# Mutating a minibinder against a RelE/ParE family toxin

The target was a RelE/ParE family toxin from a type II toxin-antitoxin system of Pseudomonadota. Its binding site was a mostly helical surface of hydrophobic patches and positively charged side chains.

Target sequence: MKIVWTDSAKDDLINIRQYLKQSVSLQYAMKVTREVGDEVTSLIQWRSKGTYVNELEELNLSQYRQLLAGQYRIVFERGDGEIFTIHMVCHTSRNLEALLRRRILSS

Starting minibinder, 78 residues: MSLPEKLLEAVKTMTIAEAFAFLDEAGKVLAEEEIKKRGATDPKEVEKIRENFPDIMEDLKFAIWLNRDEYERARKAQ

Here is the predicted structure of the unmutated complex.
Amino acid sequence: MKIVWTDSAKDDLINIRQYLKQSVSLQYAMKVTREVGDEVTSLIQWRSKGTYVNELEELNLSQYRQLLAGQYRIVFERGDGEIFTIHMVCHTSRNLEALLRRRILSS
Amino acid sequence: MSLPEKLLEAVKTMTIAEAFAFLDEAGKVLAEEEIKKRGATDPKEVEKIRENFPDIMEDLKFAIWLNRDEYERARKAQ
């Protein structure tokens, strides 16, 4: 089992951290990014975690799943050889369909 | 080399746990050394210095954690 972060997903987490550091505090930014990291790492032990991403499942892309960590959504792909790829981290208030079109369907 | 680059070079042979402990201590030491170097006595300036160096360390720790596969591969190759 291997977990891989795309460059875009790494950028998402970097940007979330910087935003929260500036708008709330370093301590809160660290808490949020740690919670996201911990939720992703839990896939090593709990390989079947995550729910389908409805917008992608409707397109027969059922390899994509999502996790929640507080107010953040993590979209990942289950690949061959148990390689799980983290594609996106976003606040749950964001328009998921629009983000998926830009990140997963048009890259 | 910049301070972040020097610190990454210094920890590159350490485990991630060892690197994090080193960076935590380095943040404290560097802040106190900067306070002494400037002769800073204004409480607002002192607090800013004590915040800035540990903040740099936390950014480095986050970068190491985010790229931990690459870090571990490089460490084991050497």

All structures and effects on binding described here came from a prediction model, and none from a laboratory measurement.

The binder initially met the toxin through helix 3. Binder D55 and E58 lay against target L26, with E58 also touching M30 and forming a backbone hydrogen bond with R17. Binder D59 formed salt bridges with target R17 and K21. Farther along, binder F62, W65 and L66 covered the surface around target L13 and I14, and binder N67 hydrogen-bonded to target K10. Each variant was made from, and compared with, the working design, meaning the best one up to that point.

## L66F/E70D

L66F/E70D greatly weakened predicted binding and was dropped. Binder L66 had rested on target K10 and I14, while binder E70 only grazed K10. The variant could not be placed reliably on the toxin. A rigid ring may have fitted poorly where leucine sat, but the two mutations were not separated.

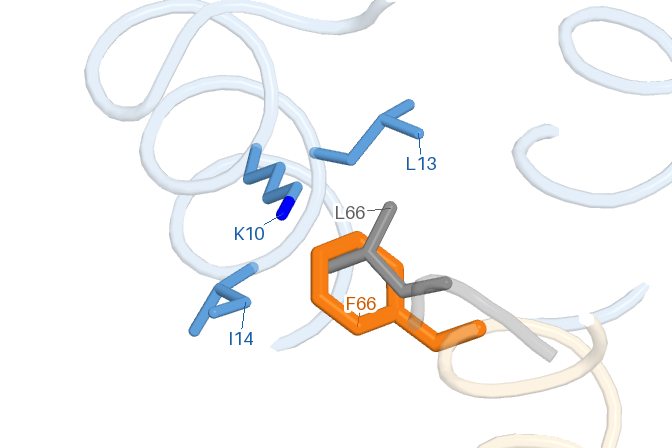
L66F beside target K10, L13 and I14, with the old side chain gray, the new one orange and target residues blue. In every panel, a dashed line is a polar contact in that particular model; the text counts only contacts that most of the models share.

## E47R/R68E

For the E47R/R68E variant, the modelled interface bound about as well as before, and the starting design stayed. Binder position 47 had no lasting target contact in either form, and R68E removed a faint touch on target T41. Binder E58 also lost its contacts with target R17 and L26, at no apparent cost.

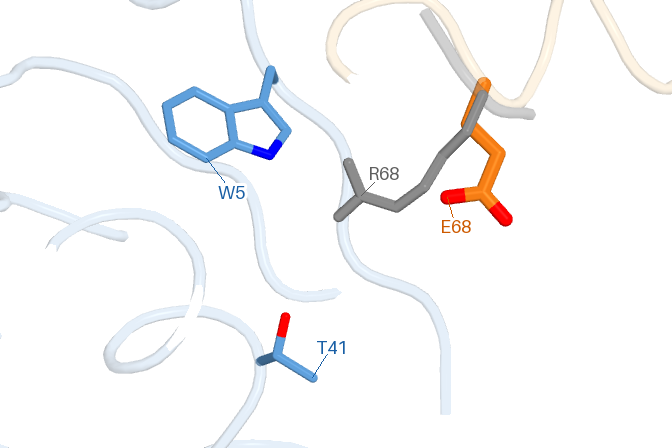
R68E with target W5 and T41.

## W65H/E70Q

Predicted binding after W65H/E70Q fell sharply, and the pair was discarded. Binder W65 had covered target L13 and G37, whereas binder E70 was peripheral. No dependable complex emerged. Glycine leaves room for a broad ring to lie against a helix, and the smaller, more polar histidine may have filled that space poorly.

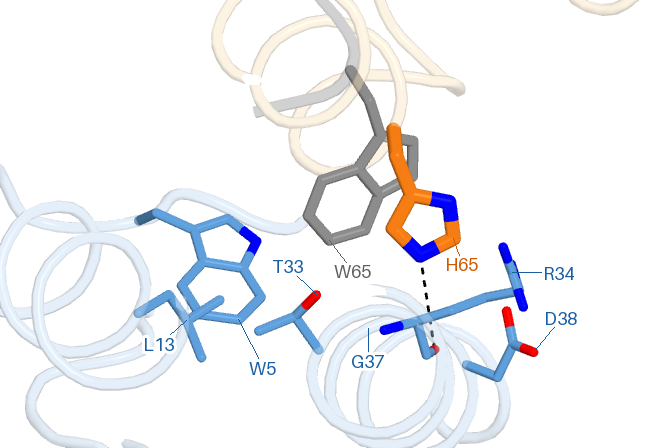
W65H with target W5, L13, T33 and G37.

## D55I/E70M

The D55I/E70M variant was predicted to bind far worse and was not kept. Binder D55 had leaned on target L26, and binder E70 had brushed target K10. Removing two acids facing a basic site may have cost electrostatic attraction, although the new arrangement was too uncertain to show this.

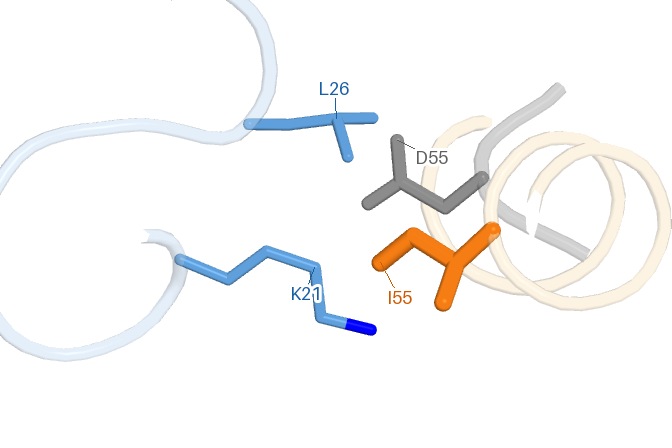
D55I with target K21 and L26.

## F22Y/P54L

The model indicated improved binding for F22Y/P54L, which became the working design. Binder P54 had made no stable contact, but L54 settled against target L26 as binder E58 left it. Binder D55 gained a salt bridge to target K21. Leucine plausibly added hydrophobic contact and suited helix 3 better than proline. Position 22, in binder helix 2, stayed off the target, though an indirect contribution remained possible.

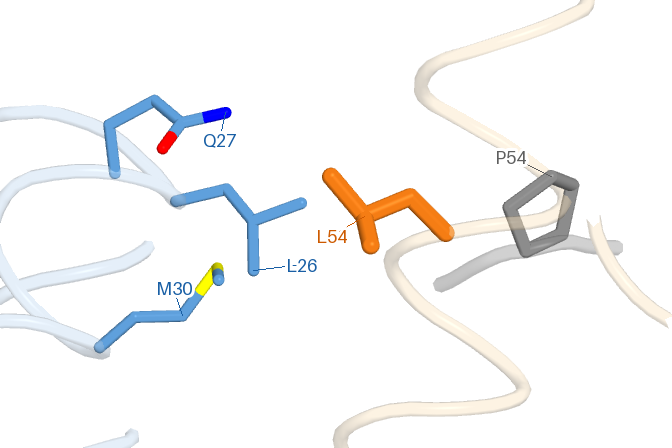
P54L with target L26, Q27 and M30.

## F62Q/L66T

F62Q/L66T severely weakened computed binding and was rejected. Binder F62 had nestled among target L13, I14, R17 and T33, with binder L66 alongside on K10 and I14. The variant had no reliable docking. Two polar replacements probably made poor partners for this largely nonpolar patch.

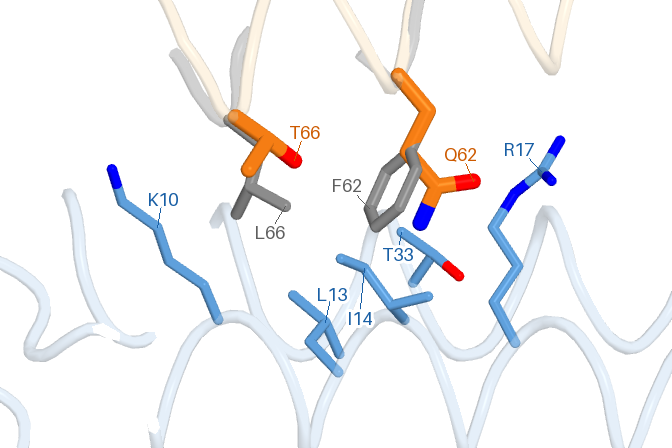
F62Q/L66T laid onto the earlier design's pose, with target K10, L13, I14, R17 and T33.

## E51L/A63S

For the E51L/A63S variant, the predicted interface bound better, and both mutations were carried forward. Binder position 51 only skimmed target L26 before and after, and position 63, also in helix 3, had no steady partner on the toxin. The contacts did not explain the gain.

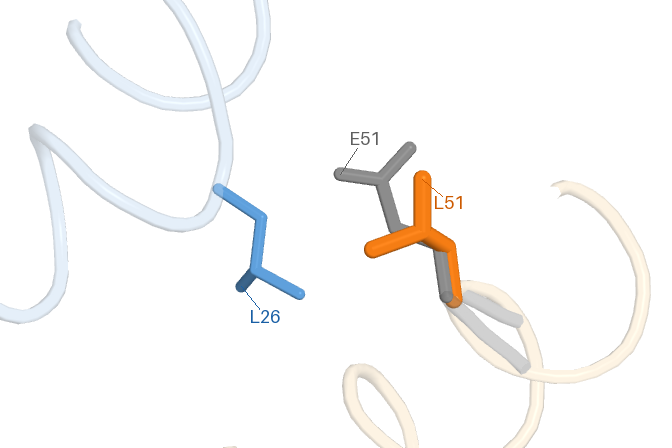
E51L with target L26.

## L8A/M57A

Modelled binding after L8A/M57A improved, and the pair joined the working design. Neither binder position, 8 in helix 1 or 57 in helix 3, engaged the target before or after. The smaller side chains may have altered the binder's own packing, but the interface offered no explanation.

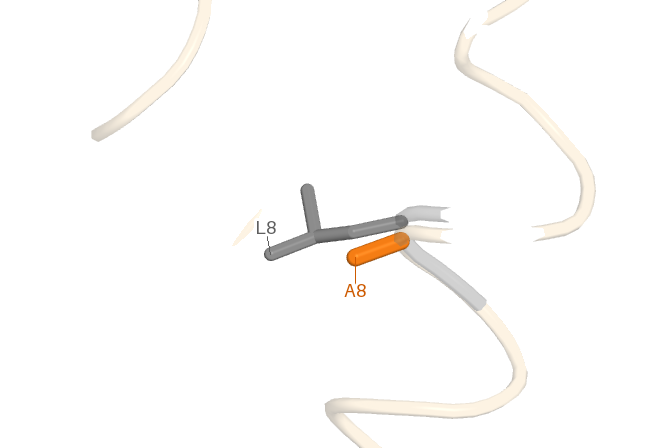
L8A, with no target residue near enough to be drawn.

## E58Y/L66Y

The E58Y/L66Y variant was expected to bind much worse and was set aside. Binder E58 had contacted target R17 and M30, and binder L66 by then touched target W5 as well as K10 and I14. The model found no convincing placement. As with L66F, an aromatic ring at 66 may have been too bulky, though again a second mutation was present.

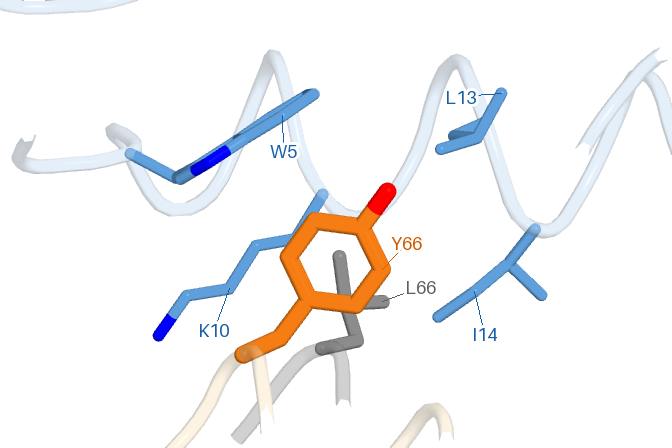
L66Y with target W5, K10, L13 and I14.

## E47K/F62H

The model reported heavily impaired binding for E47K/F62H, so the working design stood. Binder H62 kept phenylalanine's contacts with target L13, R17 and T33 but lost I14, and binder W65 slipped off target L13. Since binder position 47 remained out of contact, poorer hydrophobic coverage at 62 was the likelier cause.

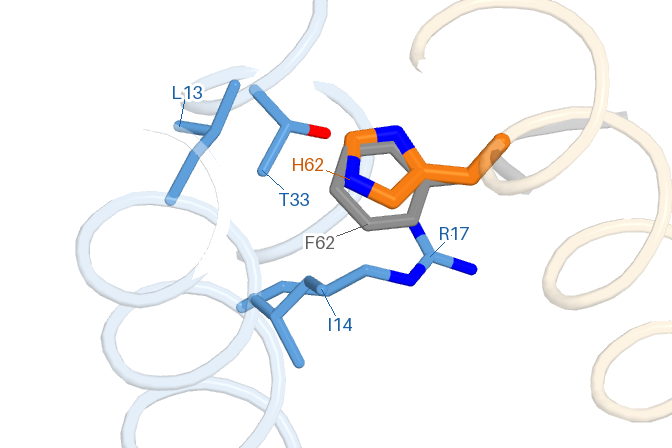
F62H with target L13, I14, R17 and T33.

## D55F/E70D

D55F/E70D weakened predicted binding by a wide margin and was dropped. Binder F55 spread over target K21, L26 and M30, but the salt bridge from D55 to K21 disappeared, and binder L54 lost target L26. Binder E70 had by then formed a salt bridge with target K10, which the shorter D70 did not keep. The added packing apparently could not repay these losses.

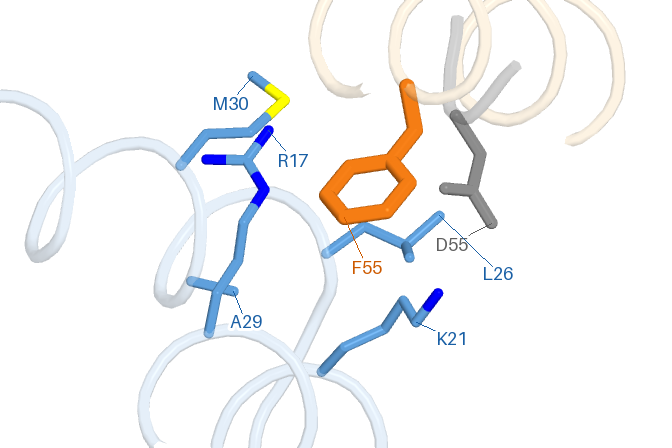
D55F with target R17, K21, L26 and M30.

## L54Y/N67W

For the L54Y/N67W variant, the computed interface bound far worse, and neither mutation was retained. Binder Y54 reached target M30 in addition to L26. Binder W67 lay against target K10 and I14, giving up asparagine's hydrogen bond to K10, and binder L66 lost target W5. The large rings may have disturbed how the helix sat.

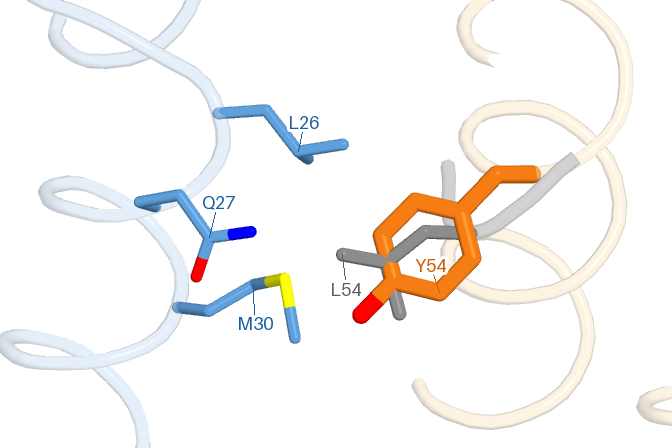
L54Y with target L26, Q27 and M30.

## E47R/D59E

Predicted binding after E47R/D59E was essentially unchanged, and the pair was not adopted. Binder E59 preserved the salt bridges to target R17 and K21 and added packing against R17, while binder position 47 stayed uninvolved. Position 59 seemed to tolerate an acid of either length.

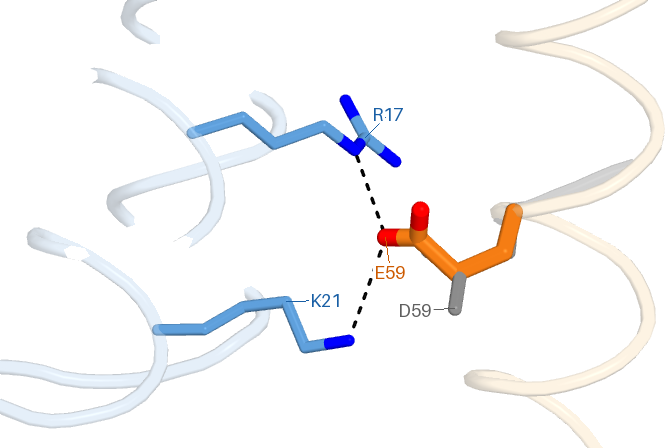
D59E with target R17 and K21.

## D55L/K61W

The D55L/K61W variant bound far worse in the model and was discarded. Binder L55 still touched target L26 but could not form a salt bridge with K21. Binder W61, unlike lysine, reached target R34, which also gained salt bridges from binder D24 and E58. Binder L66 lost target W5. The new contacts around R34 apparently did not make up for those lost.

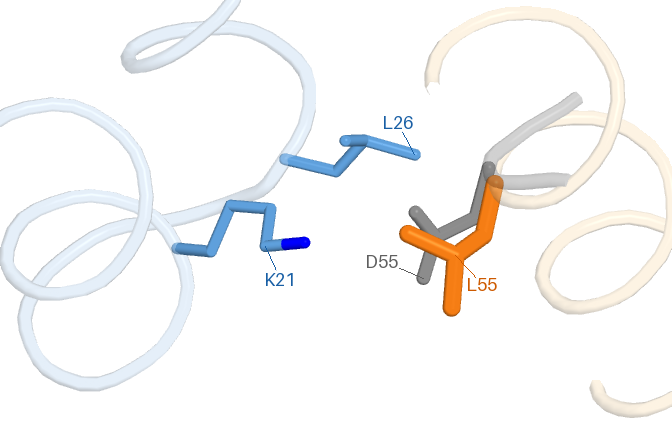
D55L with target K21 and L26.

## W65S/L66D

The model gave greatly impaired binding for W65S/L66D, which was not kept. Binder W65 had covered target W5, L13 and G37, and binder L66 had covered W5, K10 and I14. No trustworthy complex remained, probably because a small polar residue and an acid stripped this end of helix 3 of its hydrophobic face.

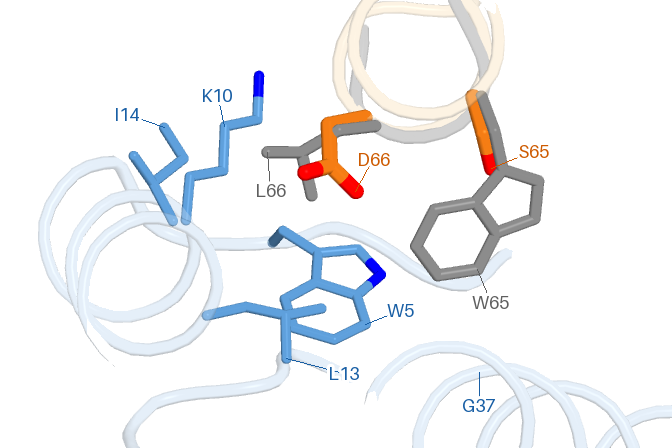
W65S/L66D laid onto the earlier design's pose, with target W5, K10, L13, I14 and G37.

## E58D/F62M

E58D/F62M strengthened predicted binding and entered the working design. Binder D58 stayed on target M30 and exchanged a backbone hydrogen bond with R17 for a salt bridge. Binder M62 retained target L13, I14, R17 and T33, as suited a flexible, nonpolar side chain. Binder D55 gained a salt bridge and a backbone hydrogen bond with target R17, and binder L51 closed onto target L26. Meanwhile, binder D59 lost target K21 and binder W65 lost target L13. Better charge pairing around R17 was a plausible reason for the gain.

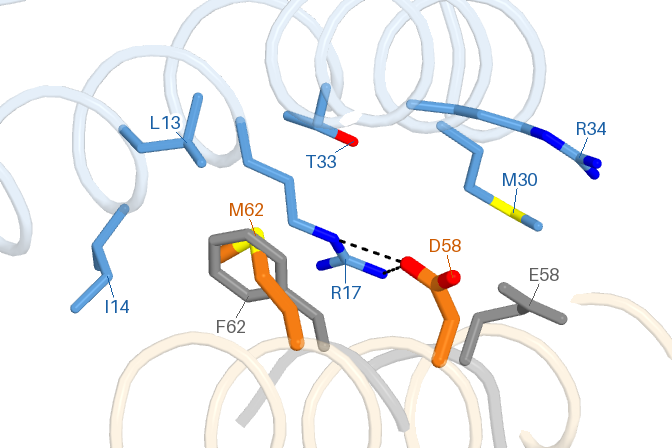
E58D/F62M with target L13, I14, R17, M30 and T33.

## D42S/D58E

For the D42S/D58E variant, the modelled interface bound worse, and the pair was rejected. Restoring glutamate at binder position 58 kept the contact with target M30 but lost the salt bridge to R17. Position 42, in a binder loop, engaged nothing on the target in either form. This suggested, without isolating it, that the shorter acid was better placed for R17.

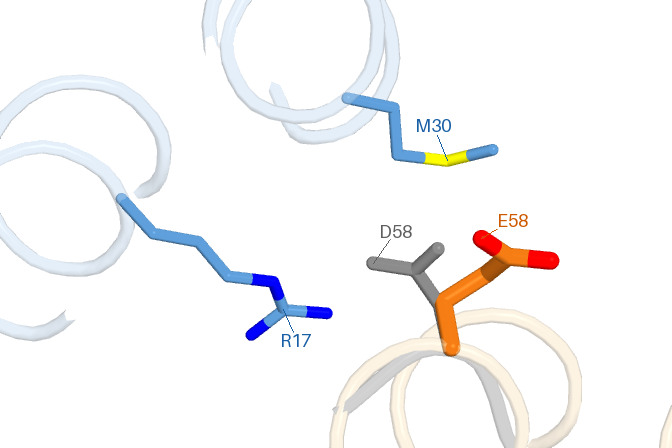
D58E with target R17 and M30.

## L8A/F22Y/E51L/P54L/M57A/E58D/F62M/A63S

The best design overall carried these mutations and was predicted to bind far better than the start, with a confidently modelled interface.

Final sequence: MSLPEKLAEAVKTMTIAEAFAYLDEAGKVLAEEEIKKRGATDPKEVEKIRLNFLDIADDLKMSIWLNRDEYERARKAQ

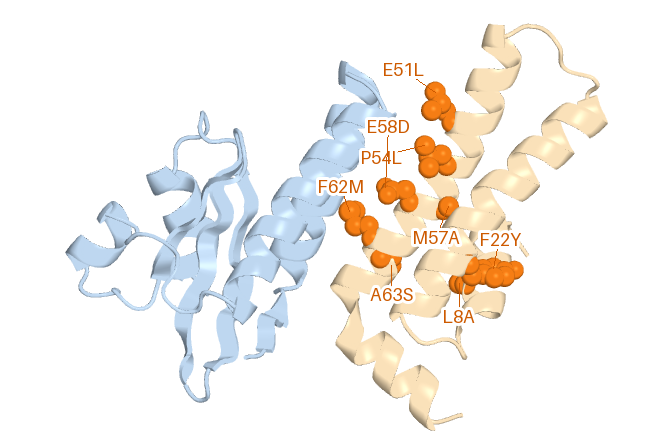
The final complex, with the target pale blue, the binder pale orange and side chains that differ from the start as orange spheres.

The predictions favored a single helix presenting acids between two hydrophobic patches. At one end, binder L51 and L54 covered target L26, with L54 also reaching M30. In the middle, binder D55, D58 and D59 surrounded target R17, and D55 also paired with K21. Aspartate appeared preferable at 58, while either acid served at 59 when tested.

At the other end, the predictions favored nonpolar side chains: methionine or phenylalanine at binder position 62 over target L13 and I14, tryptophan at 65 against target W5 and G37, and leucine at 66 against target W5, K10 and I14. Binder N67 hydrogen-bonded to target K10, and binder D69 formed a salt bridge with target K2.

Because mutations came in pairs, these preferences remained inferences. The predictions argued against hydrophobic replacements for binder D55, polar residues at 62, 65 or 66, and aromatic rings at 54, 58, 66 or 67. They favored keeping the charge pairs and close nonpolar fit over adding bulk to touch more of the toxin.